# Design review: a minibinder against an FMN reductase-like protein

The target was an NADPH-dependent FMN reductase-like domain-containing protein from Pleocyemata. The sequence used may represent just one domain of it.

Target sequence: MSGLRFLVFLGSTREGRQGENVAKCVIKNLQAKNHQVELIDPLTLGGDGHVHQPLQFRRDPSQVPEWMTTTNEKIKNSDALVVVTSEYNCGIPPALTSTMDQFPPASYRHKPCGIVSYSMGPFGGIRAAALARPFLSELGMISIPKVCVIPQVMGKFNGDGECLDDRVKENMTKFLEEMEWYGSAISSKIKTDGPPS

The site combined a hydrophobic patch with a mostly basic rim, and work on it began from an 88-residue minibinder.

Starting design: SQDRNSPEFQRQAYSDFVDILIIAKFWKNGYLDKKDMLYFAKAMKEYMTDDEMEELLRLARNEDHDEVIEFLENLARGYGVDIDADDL

In silico complex, binder last:
């Protein structure tokens, strides 16, 4: 497959967040396959973390903060998205929804997306994963069937994005292969025929 | 040891059971594969007590969830899933 442009969204802002290391692993694996990968991190994104007015409702272009314009262009130009989410809030973390709700559904529309969920306990953030599908679908995306679920995340990743657990490594590899398959198929179709509407 | 009649134990067991139902649904829908289920089995075996596992099995039997019942019975016995052959 030729190189694709991926965006990876972090869903947690809690101190000591394991999602940062999980996201680094996703990025590293995709980069090793010659994809362009950018991280959208709520802690460094810009703004105050609240949805005051989404980009599509801002009438004066000169008053739009650069972080919104820049991030929206990254979304529009991406081929595929990956969300990395925890279960600490019994669902989709507020930071993930606040980040993604800043931008119009039109920027996400028709793009494949994948869900990576993790937890400290044995269930891998499965509730968050289940809730993420309708949320991503409402933004106009197509969540791929494979979900990358990571139980007992503590100690399975280091700070350099290296996965230290062979089972997590294998699961991640299979997930990203599916992401590549859908990403290349949909990107190729859009390039050939344009989007469905 | 745990007090299986305590409201705290029962609330946690019910919450855990809901997570397992979602996992089973994902498996049935093809969102998870056999290796994912083996990974869950390993994580649950390392995390949960025998009392917790027995309560989950009781809940699964009351709801007649055949795949969940089989999964939990194998896990509670500590055997019946070959994790090493698929994980290495």
């Amino acid at each position: 497959m030729s190189g694709l442009r991926f965006l990876v969204f972090l869903g947690s802002t809690r101190e000591g967040r394991q999602g940062e290391n999980v996201a680094k692993c996703v990025i590293k694996n995709l980069q090793a396959k010659n994809h362009q990968v950018e991280l959208i991190d709520p802690l460094t994104l810009g703004g105050d973390g609240h949805v005051h007015q989404p980009l599509q409702f801002r009438r004066d272009p000169s008053q739009v903060p650069e972080w919104m314009t820049t991030t929206n262009e990254k979304i529009k130009n991406s081929d595929a998205l990956v969300v990395v989410t925890s279960e600490y809030n019994c669902g989709i973390p507020p930071a993930l929804t606040s980040t993604m709700d800043q931008f119009p559904p039109a920027s996400y529309r028709h793009k494949p997306c994948g869900i990576v969920s993790y937890s400290m306990g044995p269930f891998g953030g499965i509730r968050a994963a289940a809730l993420a599908r309708p949320f991503l679908s409402e933004l106009g995306m197509i969540s791929i069937p494979k979900v990358c679920v990571i139980p007992q995340v503590m100690g399975k990743f280091n700070g350099d994005g290296e996965c230290l657990d062979d089972r997590v490594k294998e699961n991640m590899t299979k997930f990203l292969e599916e992401m590549e398959w859908y990403g290349s198929a949909i990107s190729s179709k859009i390039k050939t025929d344009g989007p469905p509407s | 040891s745990q007090d299986r009649n305590s409201p705290e134990f029962q609330r946690q067991a019910y919450s855990d059971f809901v997570d397992i139902l979602i996992i089973a649904k994902f498996w049935k829908n093809g969102y998870l594969d056999k290796k994912d289920m083996l990974y869950f089995a390993k994580a649950m075996k390392e995390y949960m007590t025998d009392d917790e596992m027995e309560e989950l099995l009781r809940l699964a039997r009351n709801e007649d969830h055949d795949e969940v019942i089989e999964f939990l019975e194998n896990l509670a016995r500590g055997y019946g899933v070959d994790i090493d052959a698929d994980d290495l």

Target residues P122, F123, I126, A129, A130, V147, V149 and P151 formed the patch, bordered by R127, R133, K146, R167, K174 and the acidic E170. The binder covered it with its first two helices and their connecting loop. Helix 1 lay against target F123, I126 and R127, the loop made a backbone hydrogen bond to target V147, and helix 2 reached from the charged rim back to target F123.

All structures and outcomes here were predicted by a structural model and, though plausible, have not been checked by experiment.

## 1. D84K

The mutation D84K made the modelled interaction weaker than in the starting design and was dropped. Binder D84 sat in the C-terminal loop without a stable target contact, and the lysine variant could not be placed reliably. Added positive charge may be unwelcome near a basic site, but no direct contact explained the result.

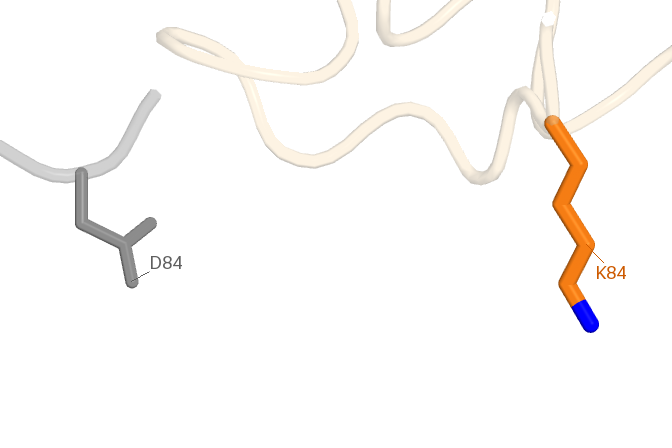
D84K, with the variant laid onto the earlier design's pose, the old side chain gray and the new one orange; target residues, blue in close-ups, are too distant to appear here. Each close-up shows one of several predicted models, with close polar atoms joined by dashes; a bond that most other predictions lack is treated as absent in the text.

## 2. D16L/D33W/I83W

With D16L/D33W/I83W, the modelled interface deteriorated, so the starting design remained the running best. Binder D16 in helix 1 had rested against target F123. In the binder's loops, D33 had formed a salt bridge with target K146, while I83 only grazed target R167.

The variant had no dependable binding geometry. Trading a salt bridge for a bulky indole may have hurt, although the three mutations were not separated.

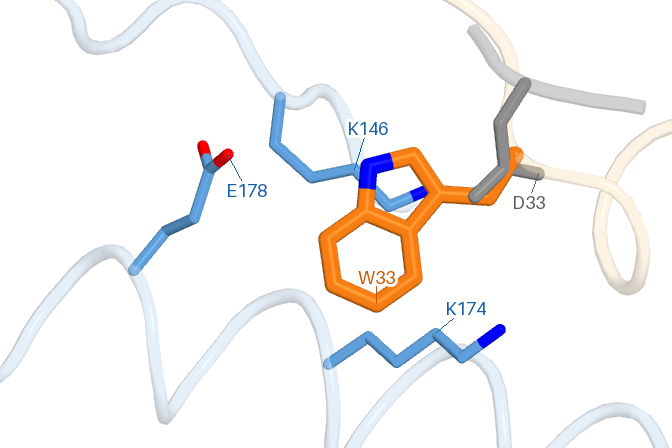
D33W, with the variant superimposed on the earlier pose, beside target K146, K174 and E178.

## 3. D16M/A43Y/M44W

Combining D16M/A43Y/M44W weakened the modelled interaction, and none of the three was kept. Binder D16 and M44 had both touched target F123, and A43, next to M44 in helix 2, had fitted against target P122 and P151. The model found no convincing placement for the variant. Two large aromatic side chains could have crowded a surface that had accommodated a methyl group and a flexible methionine.

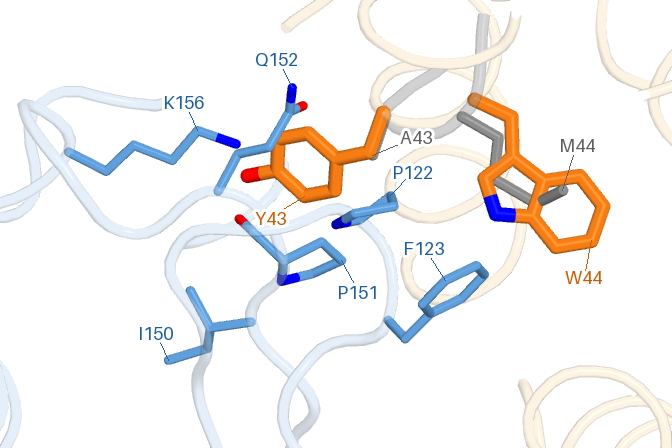
A43Y/M44W, with the variant overlaid on the earlier pose, among target residues including P122, F123 and P151.

## 4. Y31R

The modelled interaction also became weaker with Y31R, leaving the running best unchanged. In the binder's connecting loop, Y31 had lain against target R133 and P145 while its backbone bonded to that of target V147. Arginine could in principle keep that hydrogen bond, but it would replace an aromatic ring with a positive charge beside R133. Repulsion was a plausible cause, though the variant's position was too uncertain to confirm it.

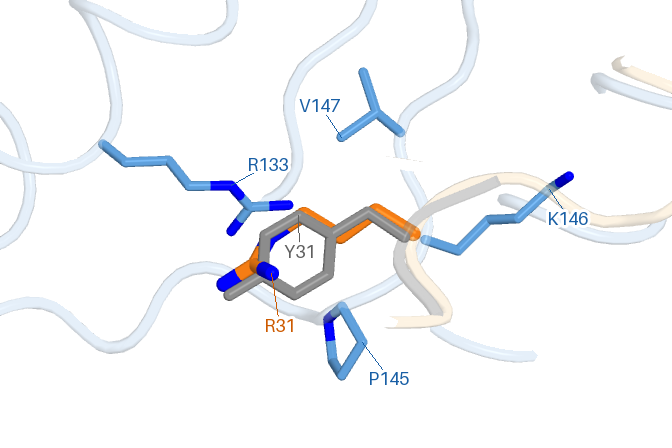
Y31R with target R133, P145, K146 and V147.

## 5. R58E

R58E made the modelled interaction much stronger, and the variant became the running best. Position 58 lay in binder helix 3, where neither arginine nor glutamate held a steady contact with the target.

The differences appeared elsewhere. Binder I23 gained contact with target F123, binder D36 added a salt bridge to target R167, and binder Y39 switched its hydrogen bond from target K156 to Q152. Binder D19 and K35 lost packing against target R127 and E170, respectively, but kept their salt bridges. A more negative binder may have suited the basic rim, although an effect on the binder's own fold was also possible.

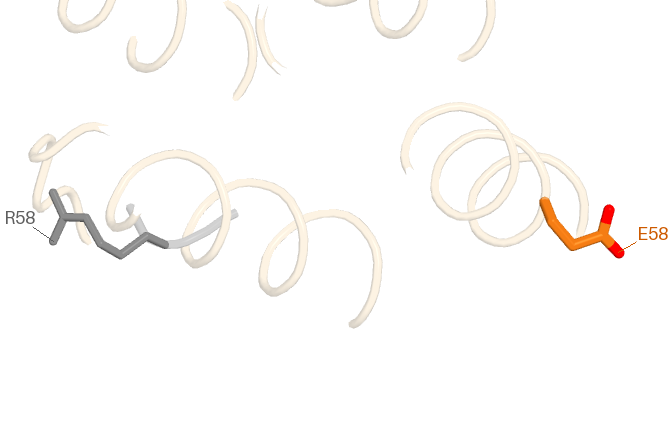
R58E, with the old binder laid onto the new pose and no target residue near enough to draw.

## 6. F26L/K35R/D36S

Adding F26L/K35R/D36S to the R58E design caused the modelled interface to deteriorate sharply, and the set was discarded. Binder F26 in helix 1 had spanned target I126, A129, A130 and V147. In helix 2, K35 had paired with target E170, and D36 with target K146 and R167.

No reliable complex emerged. Arginine preserved the charge at position 35, so the smaller side chain at 26 and the missing carboxylate at 36 seemed likelier causes, but this round could not distinguish them.

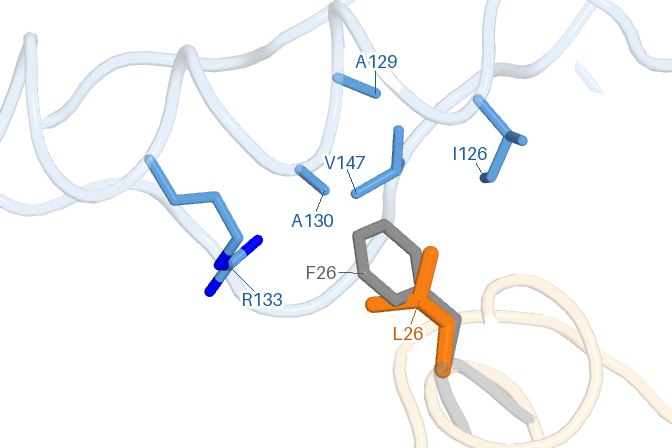
F26L, with the variant placed on the earlier pose, alongside target I126, A129, A130, R133 and V147.

## 7. Y39E

The modelled interface improved with Y39E, which joined R58E in the running best. The tyrosine in binder helix 2 had touched target P151 and hydrogen-bonded to target Q152, whereas the glutamate had no persistent partner. Direct contacts therefore did not account for the gain, which may have come from longer-range attraction to the basic rim.

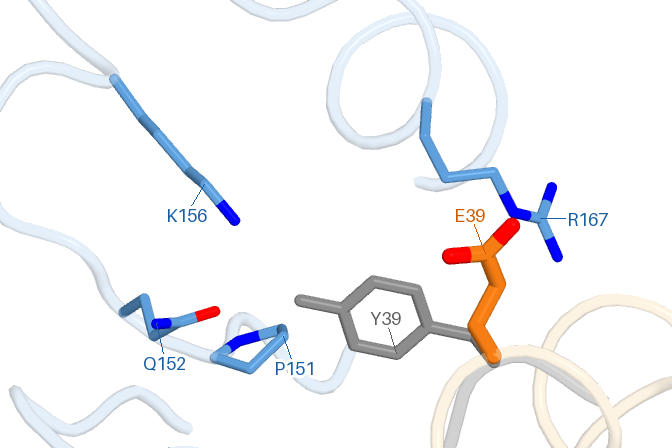
Y39E with target P151, Q152, K156 and R167.

## 8. F26L

On its own, F26L left the modelled interaction far weaker than in the running best, so phenylalanine stayed. Leucine still reached target I126 but no longer met A129, A130 or V147, and binder L32 lost its contact with target V149. Hydrophobic character alone was apparently insufficient: the broad ring seemed necessary to bridge the target's helix and the neighbouring loop.

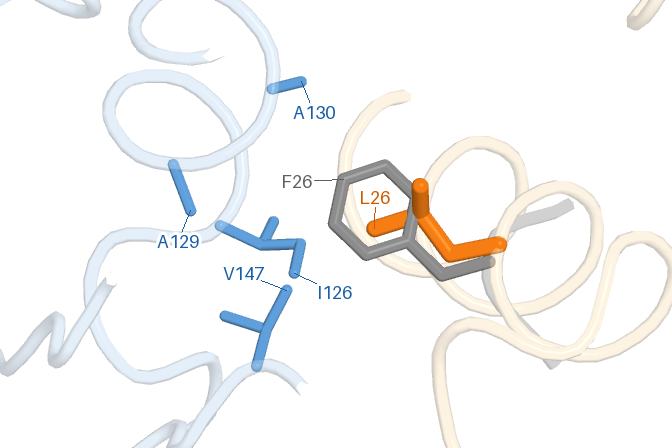
F26L beside target I126, A129, A130 and V147.

## 9. D19K/I22S/D36A

D19K/I22S/D36A brought a large deterioration in the modelled interface and was not carried forward. In binder helix 1, D19 had formed a salt bridge with target R127 and touched F123 and I126, while I22 also leaned on target I126. Binder D36 had engaged target K146 and R167 through charge and N171 through a hydrogen bond.

The variant could not be positioned with confidence. Lysine at 19 might have relieved repulsion from nearby target E87, but any benefit was probably outweighed by the combined removal of salt bridges and hydrophobic surface.

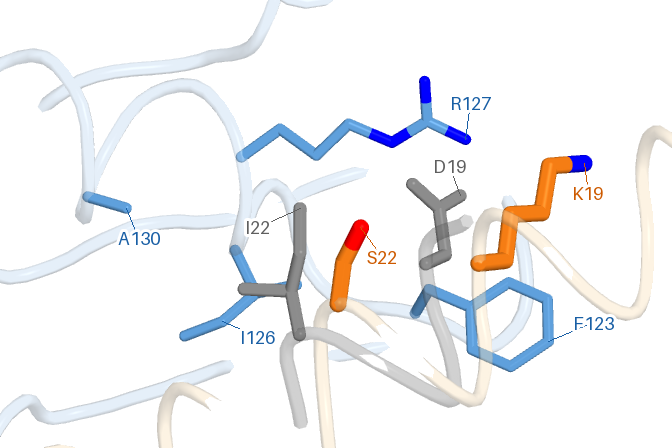
D19K/I22S with target F123, I126, R127 and A130.

## 10. L32Y

The modelled interaction became much weaker with L32Y, and the running best stood. Binder L32, in the connecting loop, had nestled against V149 on a target strand. With tyrosine there, the model gave no trustworthy arrangement of the two proteins. The longer, rigid ring with its polar tip may have fitted poorly into a space suited to leucine.

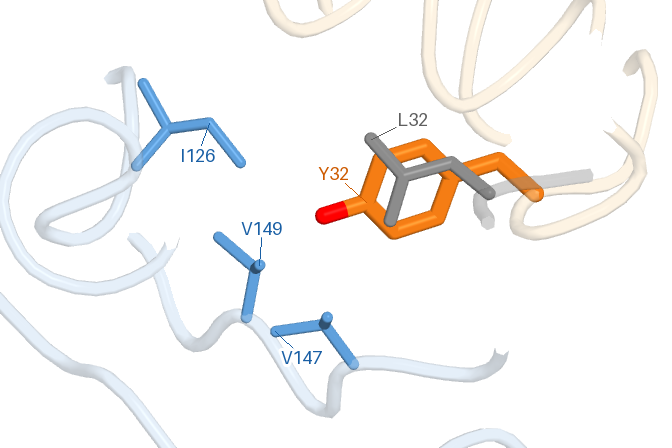
L32Y near target I126, V147 and V149.

## 11. Y31W/G78E/D84K

Together, Y31W/G78E/D84K strengthened the modelled interaction, and all three entered the running best. Binder W31 kept the tyrosine's contacts with target R133 and P145 and the backbone hydrogen bond to V147. Binder positions 78, in helix 4, and 84 had no lasting target contact before or after.

The larger ring may have covered the same surface more fully, and E78 may have partly offset the charge change at 84, but no mutation could be credited individually. D84K had been unfavourable alone in round 1, so its retention was no evidence that it helped.

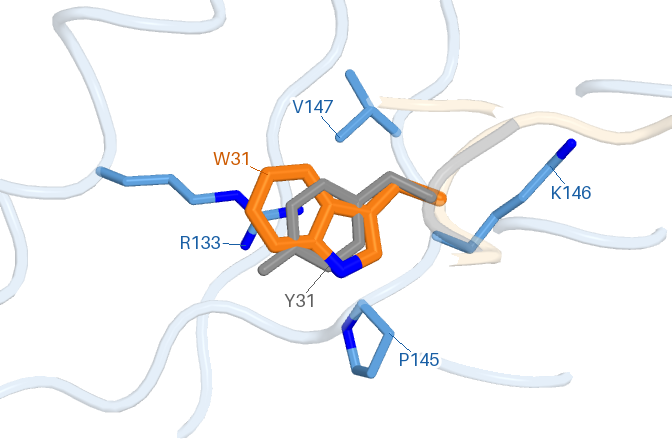
Y31W alongside target R133, P145, K146 and V147.

## 12. F26N/D33A/A43I

After F26N/D33A/A43I, the modelled interface deteriorated severely, and the mutations were set aside. In the running best, binder F26 still covered its hydrophobic patch, D33 now bridged to target R167 and K174, and A43 touched target F123.

The variant lacked a credible bound position. Putting polar asparagine at 26 was probably costly, given round 8, though the loss of charge at 33 and the branched side chain at 43 may have contributed.

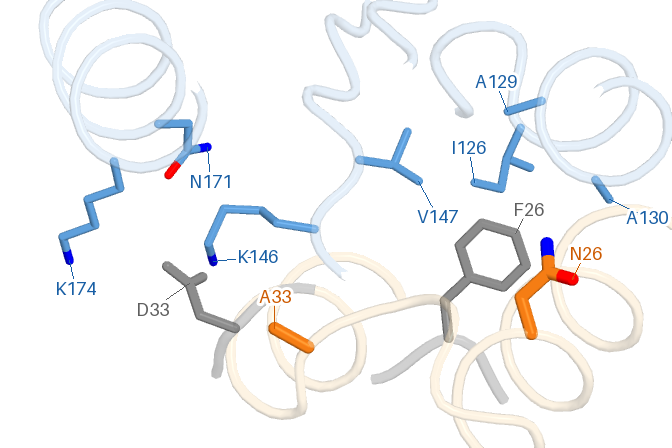
F26N/D33A with target residues including I126, A130, K146, V147 and K174.

## 13. Y79F

Y79F left the modelled interaction essentially unchanged and was not adopted. Neither ring, in binder helix 4, engaged the target consistently, which suggested that the hydroxyl mattered little to the interface.

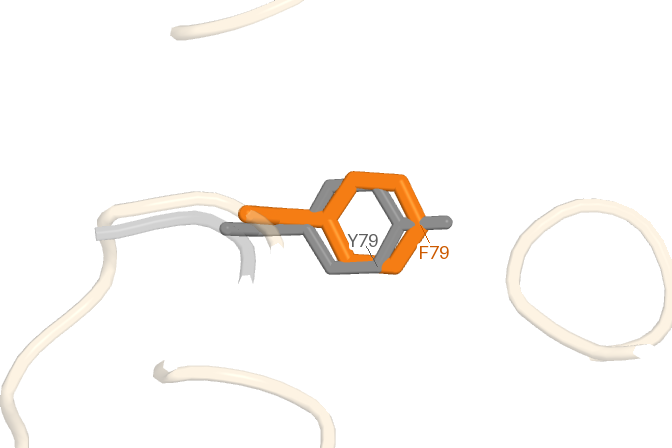
Y79F, with no target residue close enough to be shown.

## 14. E39Y

The reversion E39Y made the modelled interaction much weaker, so glutamate was retained. By this stage, binder E39 lay against target R167. Tyrosine contacted target P151, R167 and V168 and formed hydrogen bonds to K156 and the P151 backbone.

Elsewhere, binder D33 lost its salt bridge to target R167. Binder K35 shifted its packing from target R167 to E170, binder A43 moved from target F123 to P122, and binder I22 gained contact with target R127. As in round 7, glutamate was preferred despite tyrosine's richer contacts, suggesting that charge complementarity around R167 mattered more.

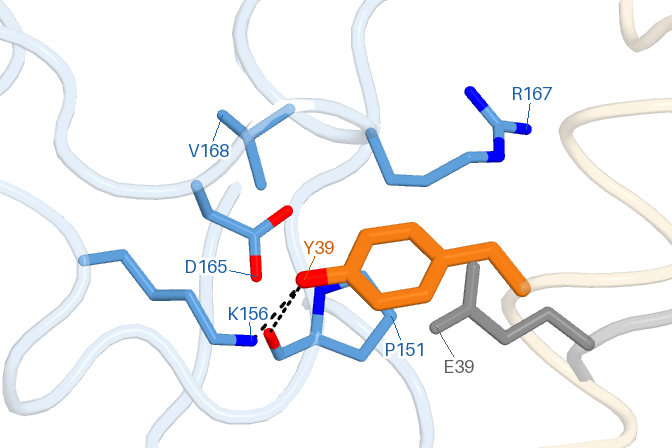
E39Y with target P151, K156, D165, R167 and V168.

## 15. L32P

With L32P, the modelled interface deteriorated greatly, and leucine was kept. Proline gave up the contact with target V149 and found no replacement. Binder F26 lost target A129 and V147, binder W31 left target R133 for I126 and K146, and binder I22 picked up target R127. Proline's constrained backbone probably reshaped the loop and disturbed both aromatic residues.

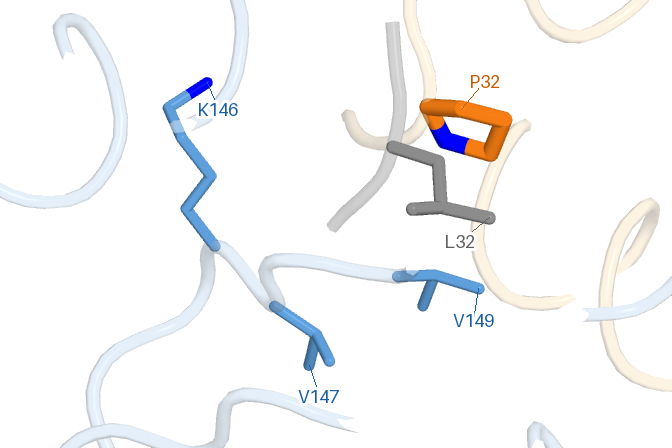
L32P beside target K146, V147 and V149.

## The resulting design

The best design overall came from round 11 and carried Y31W/Y39E/R58E/G78E/D84K. Its interface was predicted with confidence, and its modelled interaction was far stronger than that of the starting design.

Final sequence: SQDRNSPEFQRQAYSDFVDILIIAKFWKNGWLDKKDMLEFAKAMKEYMTDDEMEELLELARNEDHDEVIEFLENLAREYGVDIKADDL

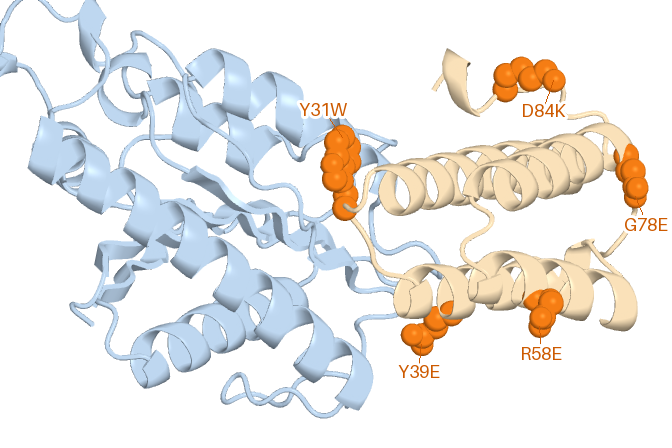
The whole final complex, with the target pale blue, the binder pale orange and the side chains that differ from the start as orange spheres.

## What this target wants from a binder

The predictions favoured a hydrophobic centre with closely matched shapes. On the binder, that meant phenylalanine at 26 across target I126, A129, A130 and V147, leucine at 32 against target V149, and an aromatic residue at 31 beside target R133 and P145, with its backbone bonded to V147. Binder I22, I23, F40, A43 and M44 completed the nonpolar surface around target F123 and I126, although none was tested alone.

Around that centre, the predictions favoured acidic side chains. Binder D19 paired with target R127, D33 with R167 and K174, and D36 with K146 and R167, while binder K35 met the rim's acidic E170. These positions were changed only in combinations, so the clearest support for acids came from glutamate at 39 and, away from the interface, at 58.

The predictions argued against a smaller side chain at 26, tyrosine or proline at 32, arginine at 31 and tyrosine at 39. With less certainty, they also discouraged removing the interface aspartates or adding bulk at 43 and 44.